# Interface substitutions in a nanobody against a DUF4911 domain-containing protein

The target is a DUF4911 domain-containing protein, or possibly one domain of it, and the binder is a nanobody (VHH) of 120 residues.

Target sequence: MKDKPQTIKATIASGFLDQYIEMLVPALKRKFDVKPGIEGSIFMESGGTDEMLIRFLSNDETAQDIFDFINSKWQFESEPQLIS

Starting nanobody sequence: DVQLVESGGGLVQAGGSLRLSCAASGFTLSDYVMYWGRQAPGKGREWVSGINLDGNYTAYASSVKGRFTISRDNAKNTLYLQMNNLKPEDTALYYCAKLQRVNGKSEVYWGQGTQVTVSS

The two are predicted to dock like this:
């Protein structure tokens, strides 16, 4: 029930972080009425991978719904993880 | 065999419109985030637009926002780029692209491209 900080960790191909941010931020705002902060932790050359952290405020049930939505509708280099 | 075949390019006057198509074969389009990129003469290749698996979420380079629209028809295995209010600086070879994994490493598969030339 209570909103708290939530984090989804995902791995994406290097060089595509800005495109993912531009798609994901409006998607999460439109569908779940959250304002996510999205950041890459490591930038590598084209052809490598970057870690992307998606942070937002929500209760645990909404966080699981957001995770399922992201995991079903975007492509990642490895399985995303909901951390909490 | 994976193929991406672009079409719909041509010569158009500034202010005009073109619709590009990208026919995909050898894979299911709906499994992939898809992109358009372009390469102008004497420049490196740059991304133009991206679209998520179901087509409901998109991204655009700042230079084309409000003028270009990416879409997909997953039932037809086809990606589109509607280009409106074209400018001479949009002149480029336009490619659709798929992100794929080969031997555990991500790489971009580019189509052959379709030429767009915008005259003043």
């Amino acid at each position: 029930m209570k909103d708290k900080p939530q984090t989804i960790k995902a791995t994406i191909a290097s060089g595509f972080l800005d495109q993912y941010i531009e798609m994901l931020v409006p998607a999460l705002k439109r569908k779940f009425d959250v304002k996510p902060g999205i950041e890459g932790s490591i930038f590598m050359e084209s052809g490598g991978t970057d870690e992307m952290l998606i942070r937002f405020l929500s209760n645990d049930e909404t966080a699981q719904d957001i995770f399922d939505f992201i995991n079903s509708k975007w492509q990642f280099e490895s399985e995303p993880q909901l951390i909490s | 065999d994976v193929q991406l075949v672009e079409s719909g390019g041509g010569l158009v006057q500034a202010g005009g419109s073109l619709r590009l198509s990208c026919a995909a074969s050898g894979f299911t389009l709906s499994d992939y985030v898809m992109y358009w990129g372009r390469q102008a003469p004497g420049k490196g290749r740059e991304w133009v637009s991206g679209i998520n698996l179901d087509g409901n979420y998109t991204a655009y380079a700042s230079s084309v926002k409000g003028r270009f629209t990416i879409s997909r028809d997953n039932a037809k295995n086809t990606l589109y780029l509607q280009m409106n209010n074209l400018k001479p600086e949009d002149t480029a070879l336009y490619y659709c692209a798929k992100l794929q994994r080969v031997n555990g490493k991500s790489e971009v598969y580019w189509g052959q491209g379709t030429q767009v030339t915008v005259s003043s």

The site on the target combines helical residues (Q19, Y20, E22, M23, A27, R30, F69, S72, K73), strand residues (A13, T49) and loop residues (F16, G47, G48, W74, Q75, E77). Numbering is sequential along each chain and follows no antibody scheme.

All structures and effects on binding described here are computed, not measured. Each mutant is built on the best design so far and compared with it, and every substitution is in the binder.

## CDR1 and the neighbouring loops

The first mutant carries V33L in CDR1, where the valine rests against target W74 and Q75 and hydrogen-bonds to Q75 through its backbone. Predicted binding is reduced. The mutant cannot be placed reliably on the target, so its contacts are unknown, but the longer leucine may crowd a space that suits a short, β-branched side chain. The starting design is retained.

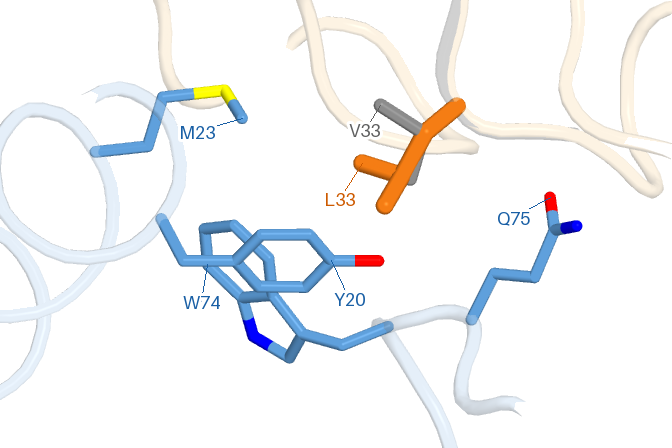
V33L with target Y20, M23, W74 and Q75, showing the old side chain in gray, the new one in orange and target residues in blue. Each close-up shows one of several predicted models, with close polar atoms joined by dashes; the discussion ignores those that don't recur across predictions.

N56E+L99F alters CDR2 and CDR3 together. Binder N56 only grazes target R30, while L99 lies against target A13 and F16 and makes a backbone hydrogen bond to Q75. This mutant ranks higher, and both substitutions are carried forward. E56 forms a salt bridge with R30, and F99 keeps the leucine's contacts. Elsewhere, binder Y57 gains contact with target M23, and binder V108 loses contact with F16. The new charge pair is a plausible contributor, although neither substitution is tested alone.

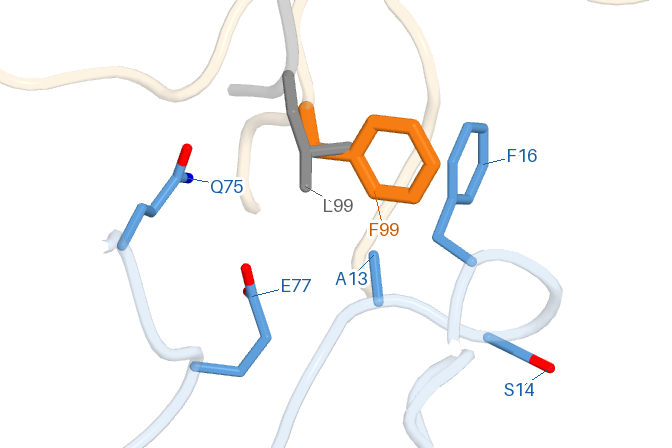
L99F with target A13, S14, F16, Q75 and E77.

## CDR2 at target K73 and W74

In L53H+D54E, adjacent residues change. Binder L53 shares a main-chain hydrogen bond with target K73 and packs against K73 and W74, while binder D54 forms a salt bridge with K73. The predicted effect is strongly negative, and the pair is dropped. No dependable bound arrangement emerges. A polar ring may be a poor replacement for leucine, or the longer acid may misplace its charge, and the two effects cannot be separated.

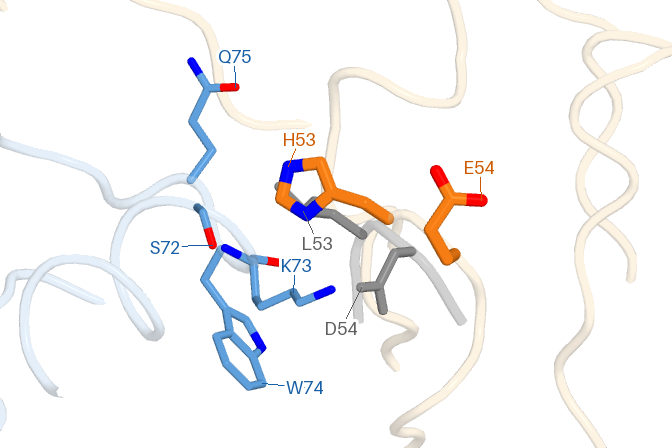
L53H+D54E beside target S72, K73, W74 and Q75.

L53P replaces only the leucine that lies on target K73 and W74 and bonds to the K73 backbone. By the model, this mutant is far less likely to bind. Its position on the target is unresolved. Proline has no amide hydrogen and restricts the backbone, so it could disrupt the main-chain pairing as well as the packing. L53 stays.

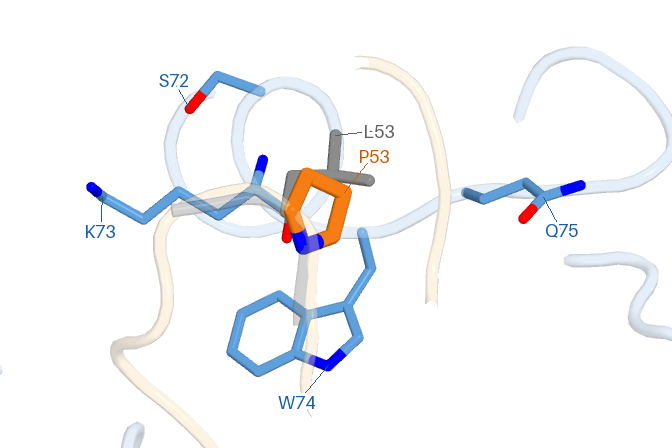
L53P laid onto the earlier design's pose, with target S72, K73, W74 and Q75.

L53V puts a smaller aliphatic residue at the same contact with target K73 and W74. It ranks far lower and is set aside. Here too the model finds no convincing complex. Valine keeps the backbone amide and the nonpolar character, which suggests that the reach or shape of leucine also matters.

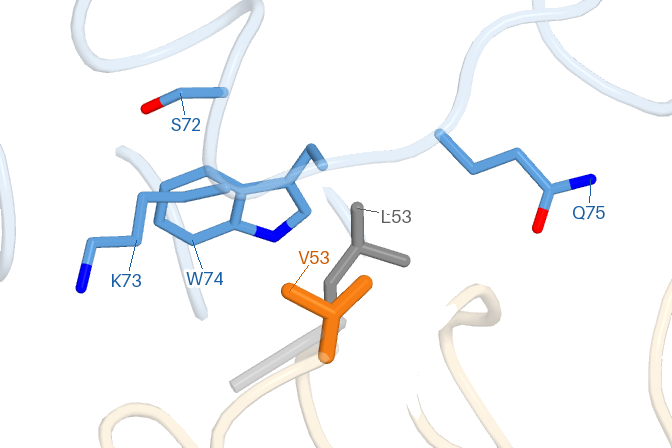
L53V next to target S72, K73, W74 and Q75.

## The target helix at Q19 to M23, and the CDR3 tip

G50A adds a methyl group to a CDR2 glycine that makes only marginal contact with target M23. Predicted binding is improved, and the mutant becomes the best design so far. A50 packs against target Q19 and M23, and binder E56 gains a salt bridge with target K73. The methyl probably fills a small gap against the helix, and it may also make the backbone less flexible.

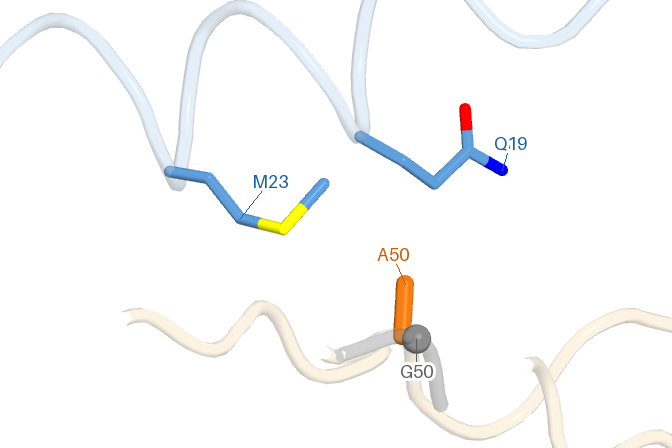
G50A with target Q19 and M23.

A59Y enlarges a CDR2 alanine that sits against target Q19 and E22 on the same helix. The mutant ranks lower, so A59 is kept. Tyrosine touches the same residues, but binder A50 loses its packing with Q19 and M23, and framework W47 shifts from Q19 to target F16. The bulky ring seems to hold the neighbouring binder surface away from the helix.

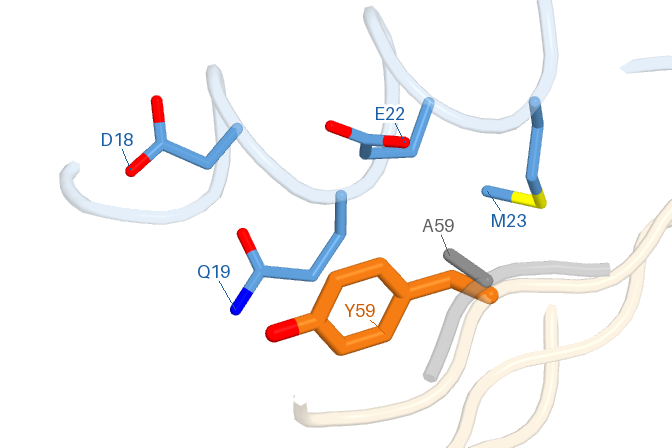
A59Y beside target D18, Q19, E22 and M23.

At the CDR3 tip, G104L replaces a glycine that just brushes target G47. Predicted binding is essentially unchanged, and the substitution is not adopted. The leucine finds no lasting partner, and the salt bridge between binder R101 and target E77 is lost. A hydrophobic side chain presumably adds little where it has no surface to cover.

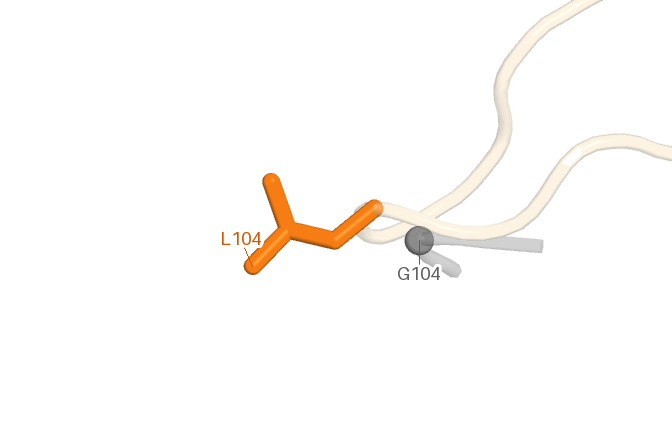
G104L, with no target residue close enough to be drawn.

## CDR2 between target M23 and W74

N52Y+G104N combines another change to that glycine near target G47 with one at binder N52, which hydrogen-bonds to the backbone of target K73 and leans on W74. Predicted binding is greatly reduced, and neither substitution is kept. The complex is too uncertain for contacts to be assigned. Because position 104 tolerates leucine, the large ring at 52 is the likelier cause, though this mutant does not isolate it.

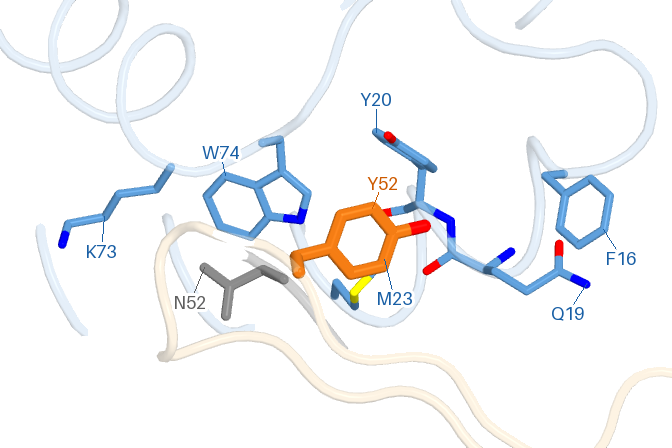
N52Y laid onto the earlier design's pose, with target F16, Q19, Y20, M23, K73 and W74.

N52L+L53P changes neighbouring residues that each bond to the backbone of target K73 and touch W74. The mutant ranks far below the best design so far and is discarded. It has no well-defined placement on the target. L53P alone is already strongly unfavourable in an earlier background, so the result says little about leucine at 52, although that side chain cannot form the asparagine's hydrogen bond.

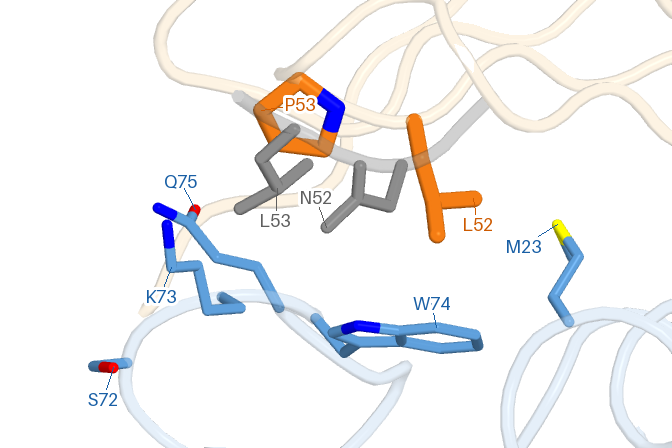
N52L+L53P with target M23, S72, K73, W74 and Q75.

I51V shortens a residue at the fringe of target M23. The predicted effect is neutral, and I51 remains. Valine makes equally slight contact, and the salt bridge from binder E56 to target K73 disappears. Position 51 appears to contribute little directly to the interface.

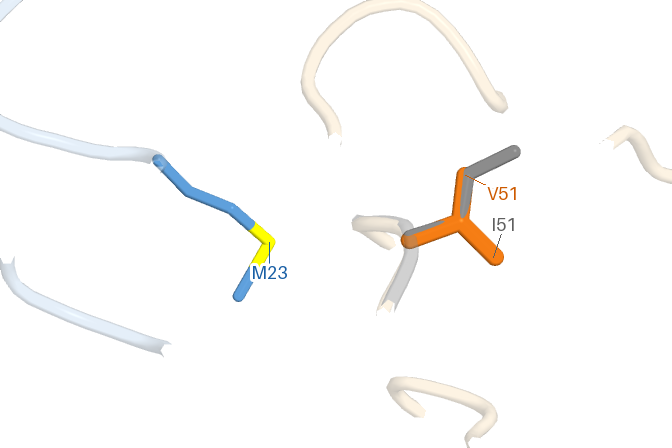
I51V with target M23.

L53I exchanges the leucine on target K73 and W74 for its isomer. The model makes this mutant less likely to bind, and leucine is retained. I53 preserves the packing and the main-chain hydrogen bond, while binder Y32, R101 and S106 gain contact with target Q75, E77 and G48, respectively. These contacts do not explain the decline. Taken with the valine result, it suggests that β-branching fits poorly here, with the extra carbon of isoleucine partly compensating.

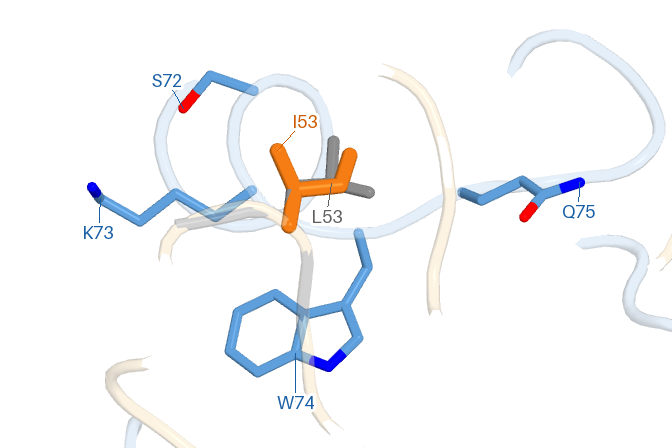
L53I beside target S72, K73, W74 and Q75.

Y57F removes the hydroxyl from a tyrosine that lies across target M23, A27, F69 and W74. The mutant ranks about the same and is not carried forward. F57 keeps those contacts and also reaches target R30 and K31, while binder E56 trades its salt bridge with target K73 for one with K31. The hydroxyl seems dispensable on this largely nonpolar patch.

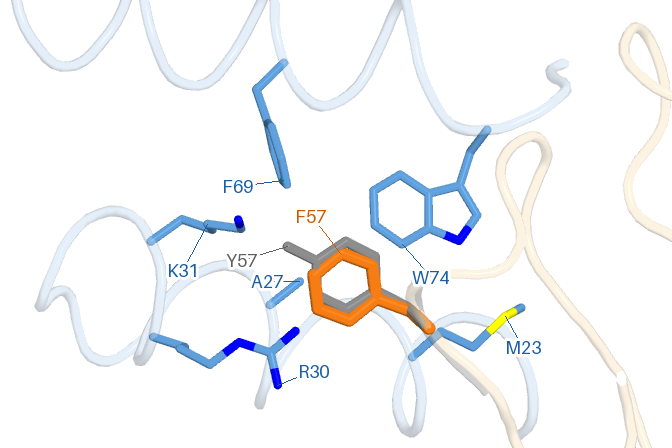
Y57F among target M23, A27, R30, K31, F69 and W74.

## CDR3 at target F16

F99I replaces the phenylalanine that packs against target A13 and F16 and makes a backbone hydrogen bond to Q75. The predicted effect is strongly positive, and I99 joins the best design so far. Isoleucine has the same partners, and binder R101 loses its salt bridge with target E77, so the contacts alone do not account for the gain. A compact, β-branched side chain may fit beside F16 better than a ring does, or may steady the backbone that meets Q75.

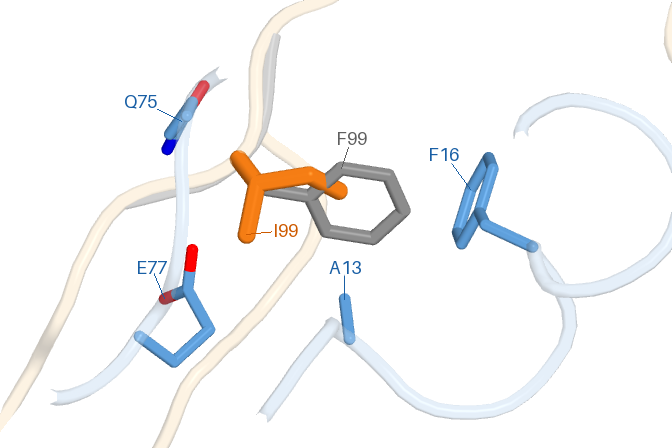
F99I with target A13, F16, Q75 and E77.

V108G removes a side chain that, in the best design so far, again rests on target F16. Predicted binding is reduced, and V108 stays. Glycine makes no persistent contact with the target. The substitution probably uncovers part of the F16 ring and may also loosen CDR3.

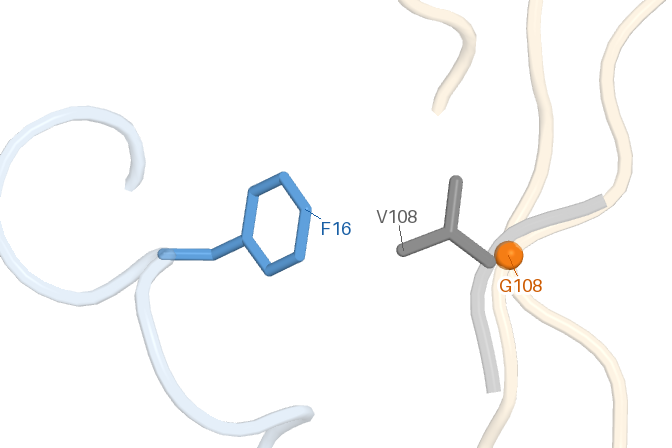
V108G next to target F16.

## Around target W74, Q75 and the G47 loop

V33T+Y57D makes two packing residues more polar. Binder V33 touches target W74 and Q75 and bonds to Q75 through its backbone, and binder Y57 covers target M23, A27, R30, F69 and W74. Predicted binding is about unchanged, and the pair is not adopted. T33 keeps the backbone bond, packs against target Y20, and adds hydrogen bonds to Y20 and the Q75 backbone. D57 still touches A27 and W74 and forms a salt bridge with R30. Binder E56 regains its own bridge to R30, while N52 loses its bond to the target K73 backbone. New polar interactions may offset lost packing, but the separate effects are unknown.

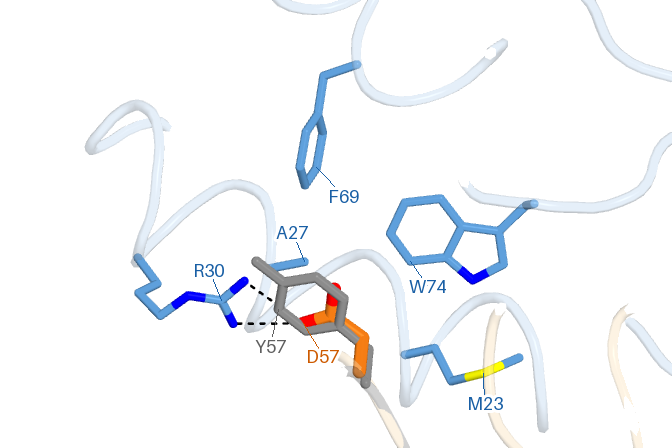
Y57D among target M23, A27, R30, F69 and W74.

K105E reverses the charge of a CDR3 residue lying against target G47. The ranking hardly moves, so K105 is kept. Glutamate maintains the contact and adds a hydrogen bond to the backbone of target G48. The sign of the charge seems to matter little beside these uncharged glycines.

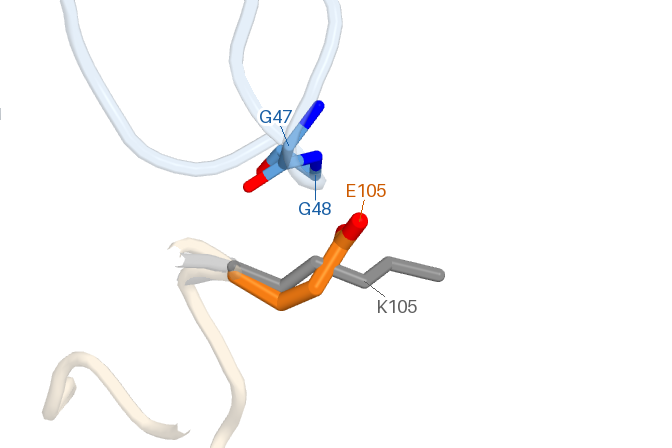
K105E with target G47 and G48.

V33K introduces a long, charged side chain in place of the valine on target W74 and Q75. By the model, the mutant is much less likely to bind, and V33 is retained. No trustworthy complex is obtained. Together with the leucine and threonine mutants, this suggests a confined space that suits short, β-branched residues, and burying a charge there would add a further cost.

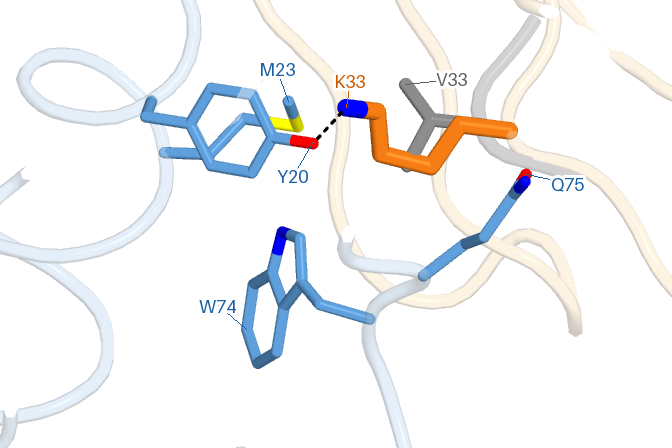
V33K beside target Y20, M23, W74 and Q75.

## The whole interface

The best design overall is the one produced by F99I, which differs from the start by G50A+N56E+L99I. It ranks far higher than the starting design, and its interface is predicted with confidence.

Final nanobody sequence: DVQLVESGGGLVQAGGSLRLSCAASGFTLSDYVMYWGRQAPGKGREWVSAINLDGEYTAYASSVKGRFTISRDNAKNTLYLQMNNLKPEDTALYYCAKIQRVNGKSEVYWGQGTQVTVSS

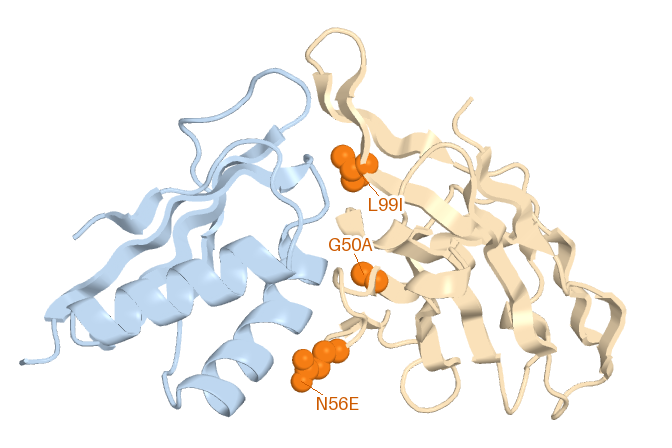
The whole final complex, with the target in pale blue, the binder in pale orange and the side chains that differ from the start as orange spheres.

The predictions favor a binder that hydrogen-bonds along target K73 to Q75 and surrounds that segment with closely fitting side chains. The backbones of binder positions 33, 53 and 99 take part in these bonds. Position 33 suits a short, β-branched residue, position 53 prefers leucine to every alternative tried, and position 99 does much better with isoleucine than with phenylalanine. Binder N52 and D54 also engage K73 and are best retained, although they are varied only in double mutants.

Against the target helix, the model favors alanine at binder positions 50 and 59, with framework W47 on target Q19 and framework Y60 and K65 at target E22. Target F16 is best covered by hydrophobic side chains, here binder Y35, I99 and V108. Either tyrosine or phenylalanine serves at binder position 57, and aspartate is tolerated there alongside T33. Positions 51, 104 and 105 accept the single substitutions tried. The salt bridges of E56 come and go and are absent from the final interface, so its contribution is uncertain.

For predicted binding, the changes to avoid are long or charged side chains at 33, proline or β-branching at 53, a bulky ring at 59 and probably at 52, and loss of the side chain at 108. Across these mutants, side-chain size and shape at the closely packed positions appear to be a better guide than added contacts at the edge of the site.